# Reshaping a minibinder's interface with a Rieske domain-containing protein

The target was a bacterial Rieske domain-containing protein: MSTLEKEKQSPETVAPTVRAIYNLGPVECIPPGEGRAFQVGNRKVVVFRSRDGNIYATQPDCPHRGGPLADGLVGPAKVICPLHSFAFNLATGQPIENTCNPLQTYPASLSDTGDILLTIDR

The starting minibinder had this sequence: DKVILEIPEKYPLNVETLREAFEELGLLMSERDLKTFFNLKSFENEDVRLLMEKIGKFYYIYIEQN

A model of the two together, with the target as the first chain:
Amino acid sequence: MSTLEKEKQSPETVAPTVRAIYNLGPVECIPPGEGRAFQVGNRKVVVFRSRDGNIYATQPDCPHRGGPLADGLVGPAKVICPLHSFAFNLATGQPIENTCNPLQTYPASLSDTGDILLTIDR
Amino acid sequence: DKVILEIPEKYPLNVETLREAFEELGLLMSERDLKTFFNLKSFENEDVRLLMEKIGKFYYIYIEQN
Repeated sequence: MSTLEKEKQSPETVAPTVRAIYNLGPVECIPPGEGRAFQVGNRKVVVFRSRDGNIYATQPDCPHRGGPLADGLVGPAKVICPLHSFAFNLATGQPIENTCNPLQTYPASLSDTGDILLTIDR
Repeated sequence: DKVILEIPEKYPLNVETLREAFEELGLLMSERDLKTFFNLKSFENEDVRLLMEKIGKFYYIYIEQN
């Protein structure tokens, strides 16, 4: 497969990256089924809390026309932008039945004490 | 504010790259204080507490800003 062979032959000599792990505070600040925007260093990130208790983190604006994803409808691993109802998979960022560019996603998890941990590569 | 930087051991870590990484977090330190932290792996004043340690193939910098 050309993509895998290209990765194996591509210069993965790009300098190793620093990873920043932010503690954004208790997950309870986000009601189940909702998203909340956070300022994280120099960027804004939206964290979604599904009713299943999973959390996801993405860019704040819909890639098509900048609709605010924090105000979107949250489903199982899914958000629907409020402007034009474009849907995206929250785990992968991939558009669902549309041709938008994918969402930027960020690894998000819960600490042992229930805080939101967000990882951003620098 | 608490942040942890995870830095691969092969990353070119020096006072300048450390300054750049801290600036991206909004942490501005004098050249003198950065050198002190880099050499001693620990630093604290009224504004910040820093600790660096190596675990496996990574350096970890624990950052607490007051």

All structures and binding outcomes described here were predicted by computer, and none was measured.

## The first strand and first helix

The first mutant combined the binder mutations E6Y and E24F, and it ranked far worse than the starting design. E6, on the binder's first strand, had formed a backbone hydrogen bond and a salt bridge with target R19, while E24, on the first helix, had paired with target R122. With both acids replaced by aromatic rings, the binder could not be placed reliably.

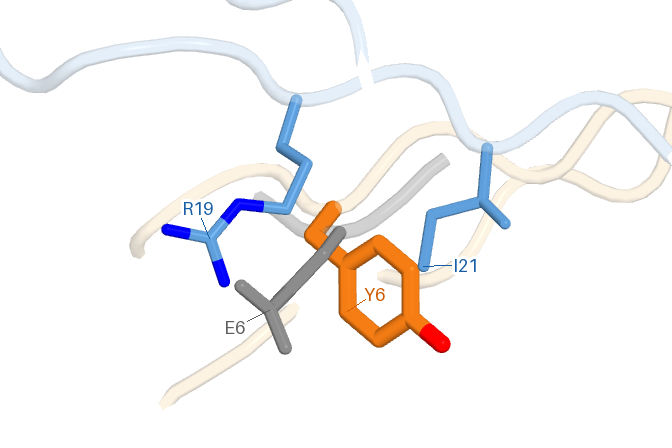
E6Y beside target R19 and I21, with the old side chain in gray, the new one in orange and target residues in blue. These views use one predicted model apiece and draw its polar contacts as dashes; the discussion ignores those that don't recur across predictions.

V3L with L5K also scored far below the start. Binder V3 had rested against target Y22, and L5 against target V18 and A20. No convincing binding mode remained, plausibly because lysine brought a charge to a nonpolar patch, although V3L may have contributed.

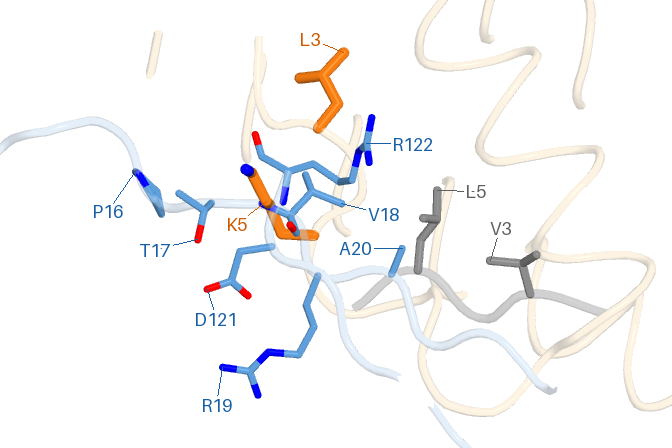
L5K and V3L overlaid on the earlier pose, near target V18, A20 and R122.

Predicted affinity was lower for the helix pair E24L and L25F. Leucine could not reproduce the salt bridge to target R122, and phenylalanine added bulk where binder L25 had met target Y22. Either could explain why the binder's position became uncertain.

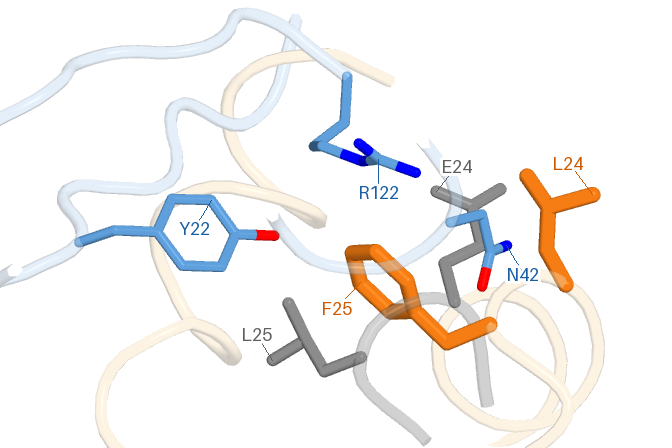
L25F and E24L overlaid on the earlier pose, with target Y22, N42 and R122.

E6K with Y11S gave a much poorer predicted binder, with no dependable placement. Lysine put a positive charge where the strand had faced target R19, while serine removed the loop ring that had covered target P16 and V18. Charge repulsion and lost nonpolar contact were both plausible costs.

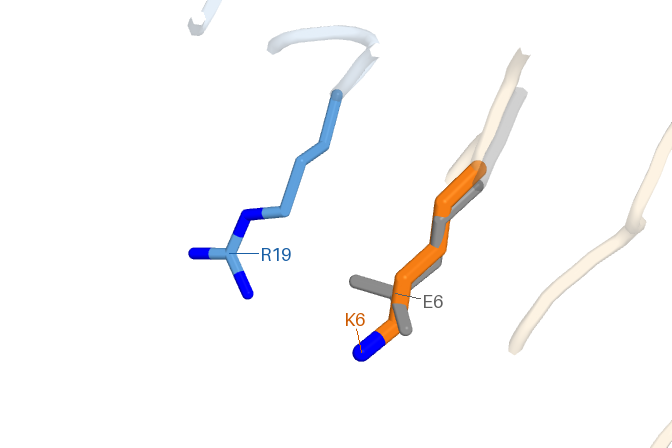
E6K overlaid on the earlier pose, beside target R19.

The mutant carrying E24D and L25V ranked better than the start and became the current lead. Both side chains became shorter but kept their chemistry: D24 still formed a salt bridge with target R122, and V25 still met target Y22. Binder E20 also gained a salt bridge to R122, suggesting that the smaller residues let the helix settle more favorably.

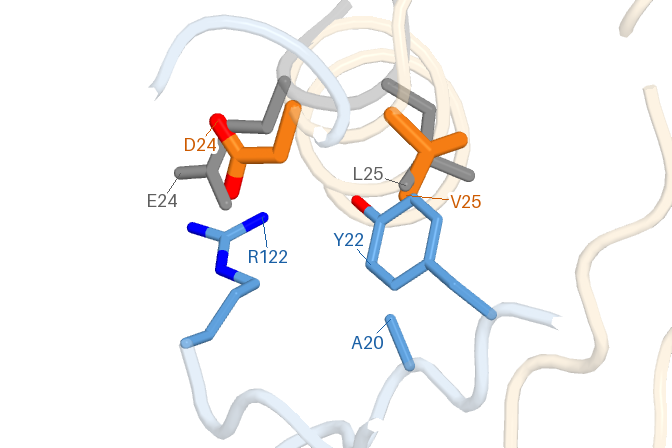
E24D and L25V with target A20, Y22 and R122, the old binder overlaid on the new pose.

## The paired strands and their flanking contacts

I4M with I7G was expected to be a far weaker binder than the current lead. Binder I4 had made a backbone hydrogen bond to target I21, and I7 had leaned on target V18. Glycine offers no side chain for packing and makes a strand more flexible, which may explain why no clear complex emerged.

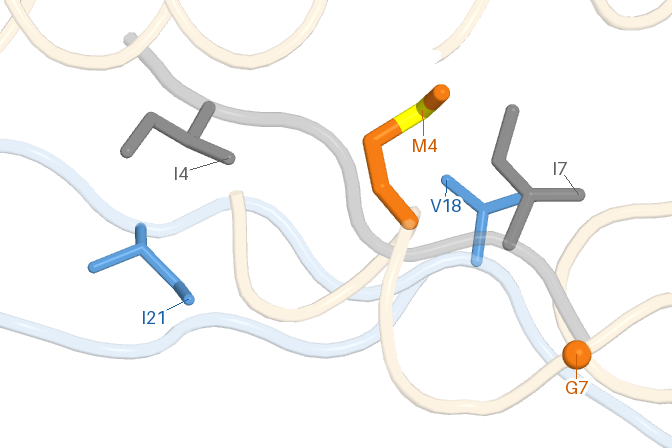
I4M and I7G overlaid on the earlier pose, with target V18 and I21.

Combining E6Q and K57Y lowered predicted affinity sharply and left the binding mode unresolved. Glutamine lacked the charge that had paired with target R19, and tyrosine replaced a loop lysine that had lain against target E7. The effects of the two lost charges could not be separated.

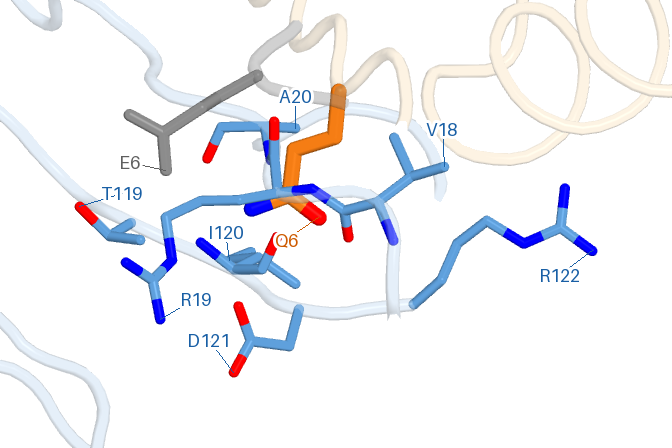
E6Q overlaid on the earlier pose, near target V18, R19 and A20.

I7F with E20K scored below the current lead. Binder F7 still reached target V18, but K20 made no lasting contact, whereas E20 had held target R122 through a hydrogen bond and a salt bridge. The charge reversal was the more visible liability, though the larger ring was not tested alone.

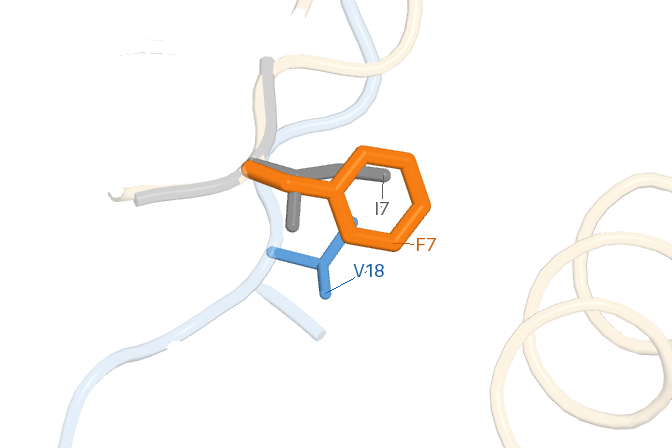
I7F beside target V18.

The I4W and F58Q mutant ranked worse. Binder W4 kept the backbone bond to target I21 and added side-chain packing there, while V3 gained contact with target A20 and I21, and E6 with target R19. On the binder's fourth strand, Q58 lost the glancing contact F58 had made with target Q9. These mostly added contacts did not explain the decline.

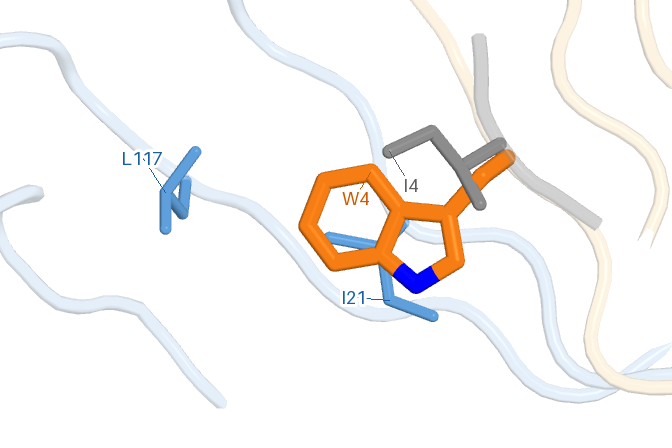
I4W with target I21 and L117.

K2I with P8D produced a poorer predicted binder. Position 2 only grazed target I21, Y22 and N23, before and after. D8 stayed against target P16 but traded proline's packing on target T17 for a backbone hydrogen bond, and binder K10 also reached P16. The new bond may not have repaid the loss of a rigid, nonpolar ring.

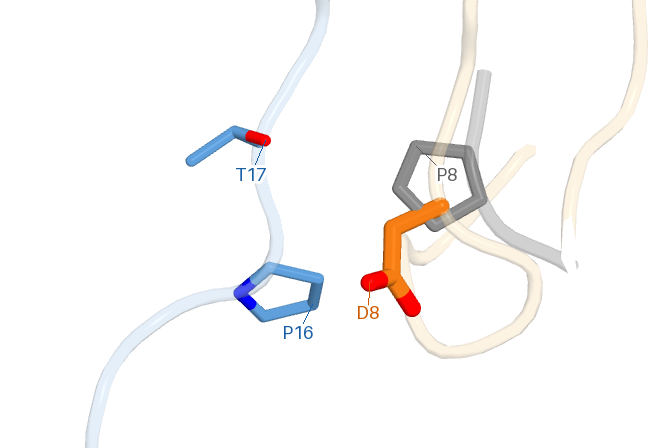
P8D beside target P16 and T17.

Predicted affinity was far lower with L5G and D24A, and the binder had no well-defined position. These truncations removed the leucine that had covered target V18 and A20 and the acid that had paired with target R122, probably weakening the strand and helix contacts together.

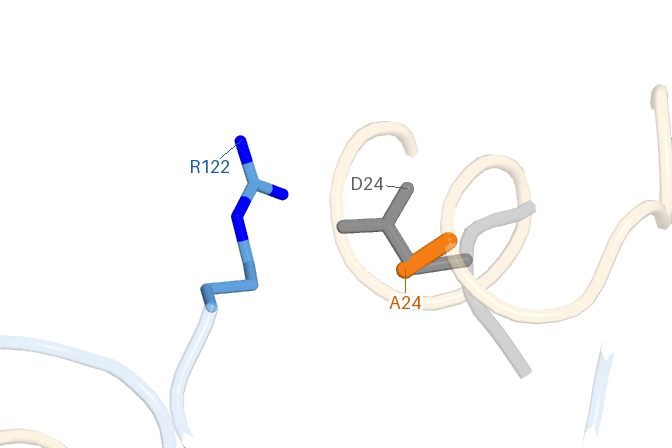
D24A overlaid on the earlier pose, beside target R122.

L5Y with Y11V ranked far worse and likewise gave no trustworthy complex. Tyrosine may have been too large for the space beside target V18 and A20, and valine too short to span target P16 and V18 as binder Y11 had.

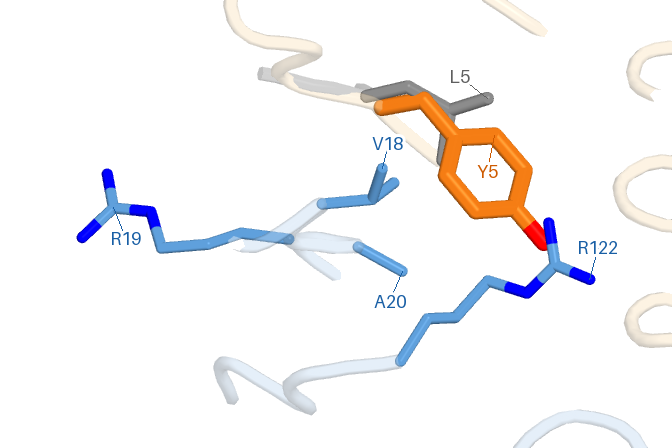
L5Y with target V18, R19, A20 and R122.

I4W was next paired with K57L, and this mutant scored far below the current lead. Binder I4 had bonded to target I21 and K57 had touched target E7, but the new arrangement was too uncertain to read. Since W4 had allowed a defined complex alongside F58Q, losing the lysine may have added to the damage.

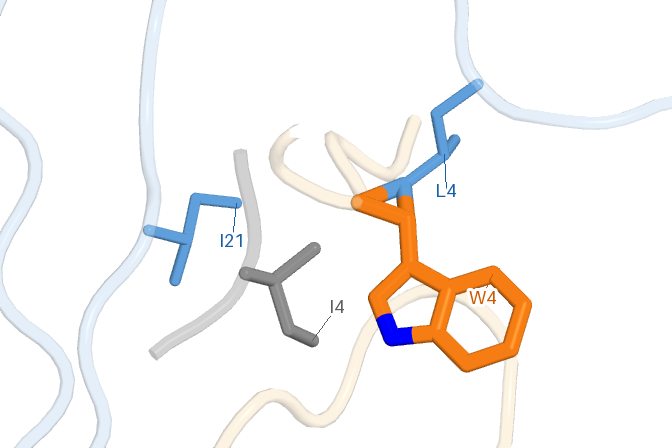
I4W with target L4 and I21.

V3M with A21Y was expected to bind much more weakly. Binder V3 had sat against target Y22, while A21, on the helix, had just brushed target R122. Both replacements were larger, so crowding could explain the lack of a settled binding mode.

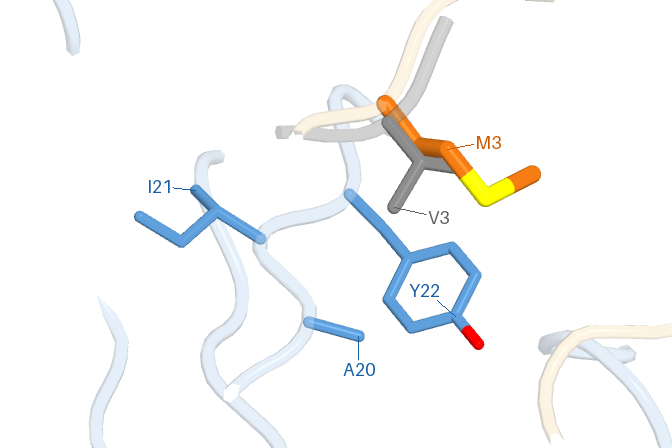
V3M beside target A20, I21 and Y22.

The combination of V3I and K57Y ranked far worse, with no reliable placement. Isoleucine added only one carbon beside target Y22, while tyrosine removed the positive charge near target E7. Every mutant replacing binder K57 had fared badly, which suggested a role for that lysine without isolating it.

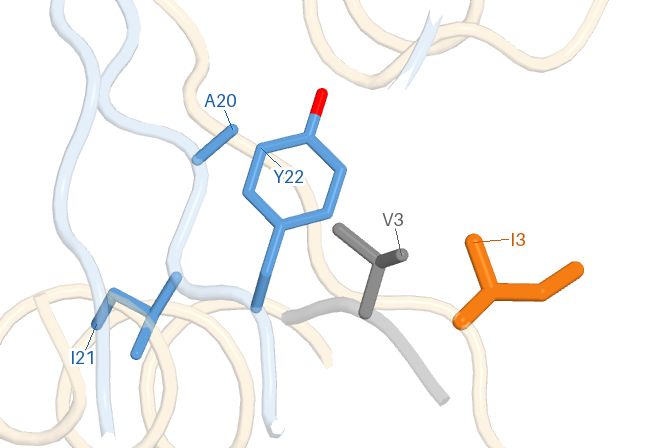
V3I overlaid on the earlier pose, with target A20, I21 and Y22.

## Around target I21, V18 and R122

I4T with F58H scored above the current lead and took its place. Threonine, which branches near the backbone like isoleucine and suits a strand, preserved the backbone bond to target I21. H58 gave up the faint contact with target Q9, and binder V3 gained packing against target A20. These small shifts did not reveal which mutation helped.

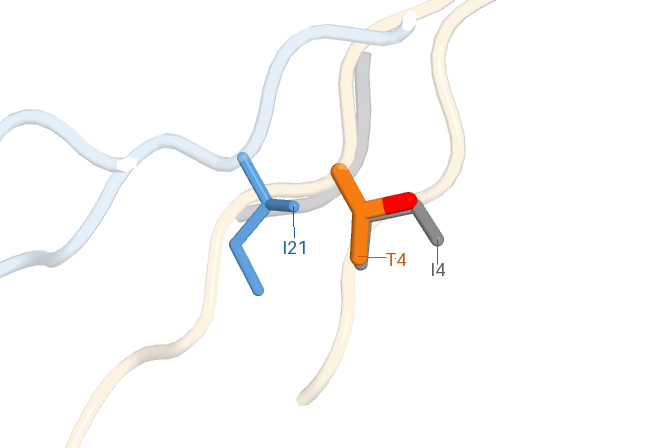
I4T beside target I21.

Predicted affinity was higher with T4I and A21L, and both were carried forward. Position 4 returned to isoleucine with its backbone bond intact. L21 reached target V18, whereas alanine had only skimmed target R122. Binder P8 also gained contact with V18, while L5 lost it and V3 left target A20. The leucine plausibly helped by covering nonpolar surface, though it was not tested alone.

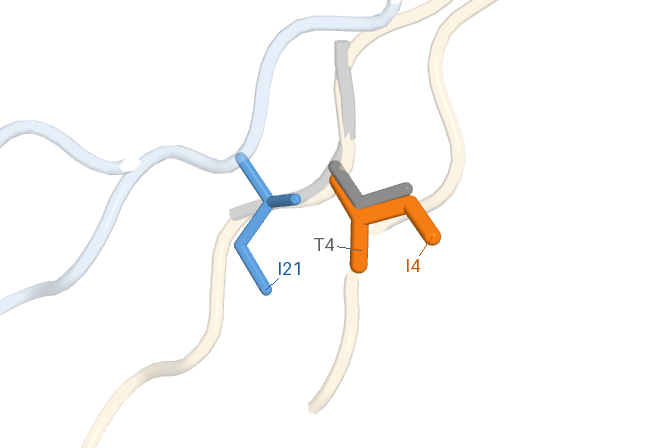
T4I beside target I21.

P12L with D24T made a much poorer predicted binder. Loop position 12 had no persistent target contact in either form, and T24 lay against target R122 as D24 had, but binder Y11 lost its contact with target P16. Proline may have held the loop in shape, and removing a negative charge near R122 may also have mattered.

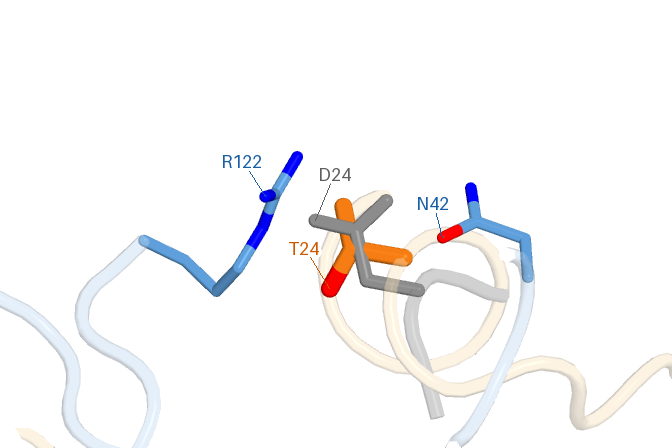
D24T with target N42 and R122.

D1Q with E6I ranked better and became the current lead. Where D1 had made no lasting contact, Q1 formed a hydrogen bond to the backbone of target Q39. I6 kept the backbone bond to target R19 and exchanged the salt bridge for packing against target I21. That salt bridge was therefore dispensable in this setting, perhaps because a strand-favoring, nonpolar side chain supplied another useful contact.

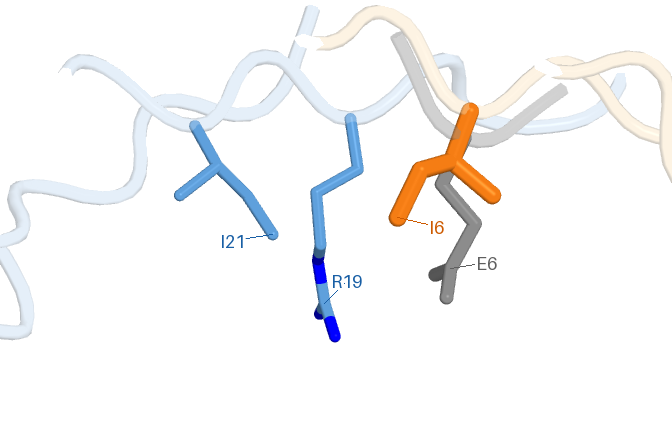
E6I with target R19 and I21.

## The whole interface

The best design carried D1Q, E6I, A21L, E24D, L25V and F58H. It ranked far better than the start, and its interface was predicted with confidence.

Its sequence was: QKVILIIPEKYPLNVETLRELFEDVGLLMSERDLKTFFNLKSFENEDVRLLMEKIGKHYYIYIEQN

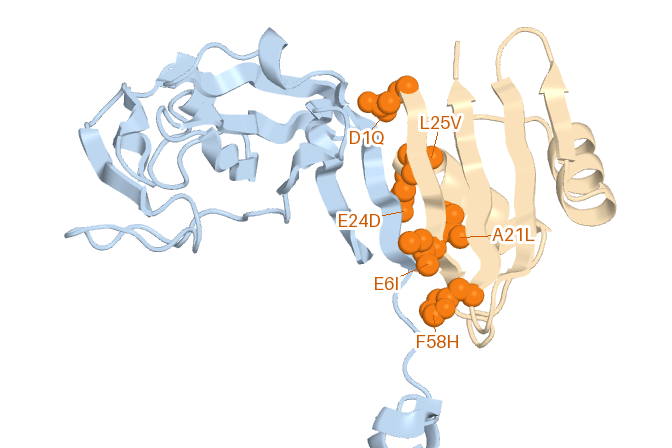
The final complex, with the target in pale blue, the binder in pale orange and side chains that differ from the start as orange spheres.

For this target, the predictions favored a binder strand whose backbone paired with target N23, I21 and R19 through positions 2, 4 and 6. Isoleucine or threonine suited position 4, and isoleucine suited position 6 alongside glutamine at position 1. Nonpolar side chains of moderate size supplied most of the packing: binder V3 and V25 on target Y22, L5 on target A20, and I7 and L21 on target V18. Binder P8 and the ring of Y11 covered target P16 and V18, while a short acid at position 24 faced target R122.

The predictions disfavored mutants with glycine in the strand, lysine or tyrosine at positions 5 or 6, tryptophan at 4, a small residue at 11, or no acid at 20 or 24. They also favored leaving binder V3, P8, P12 and K57 in place. Because the mutations came in pairs, each of these preferences remained an inference about the individual position.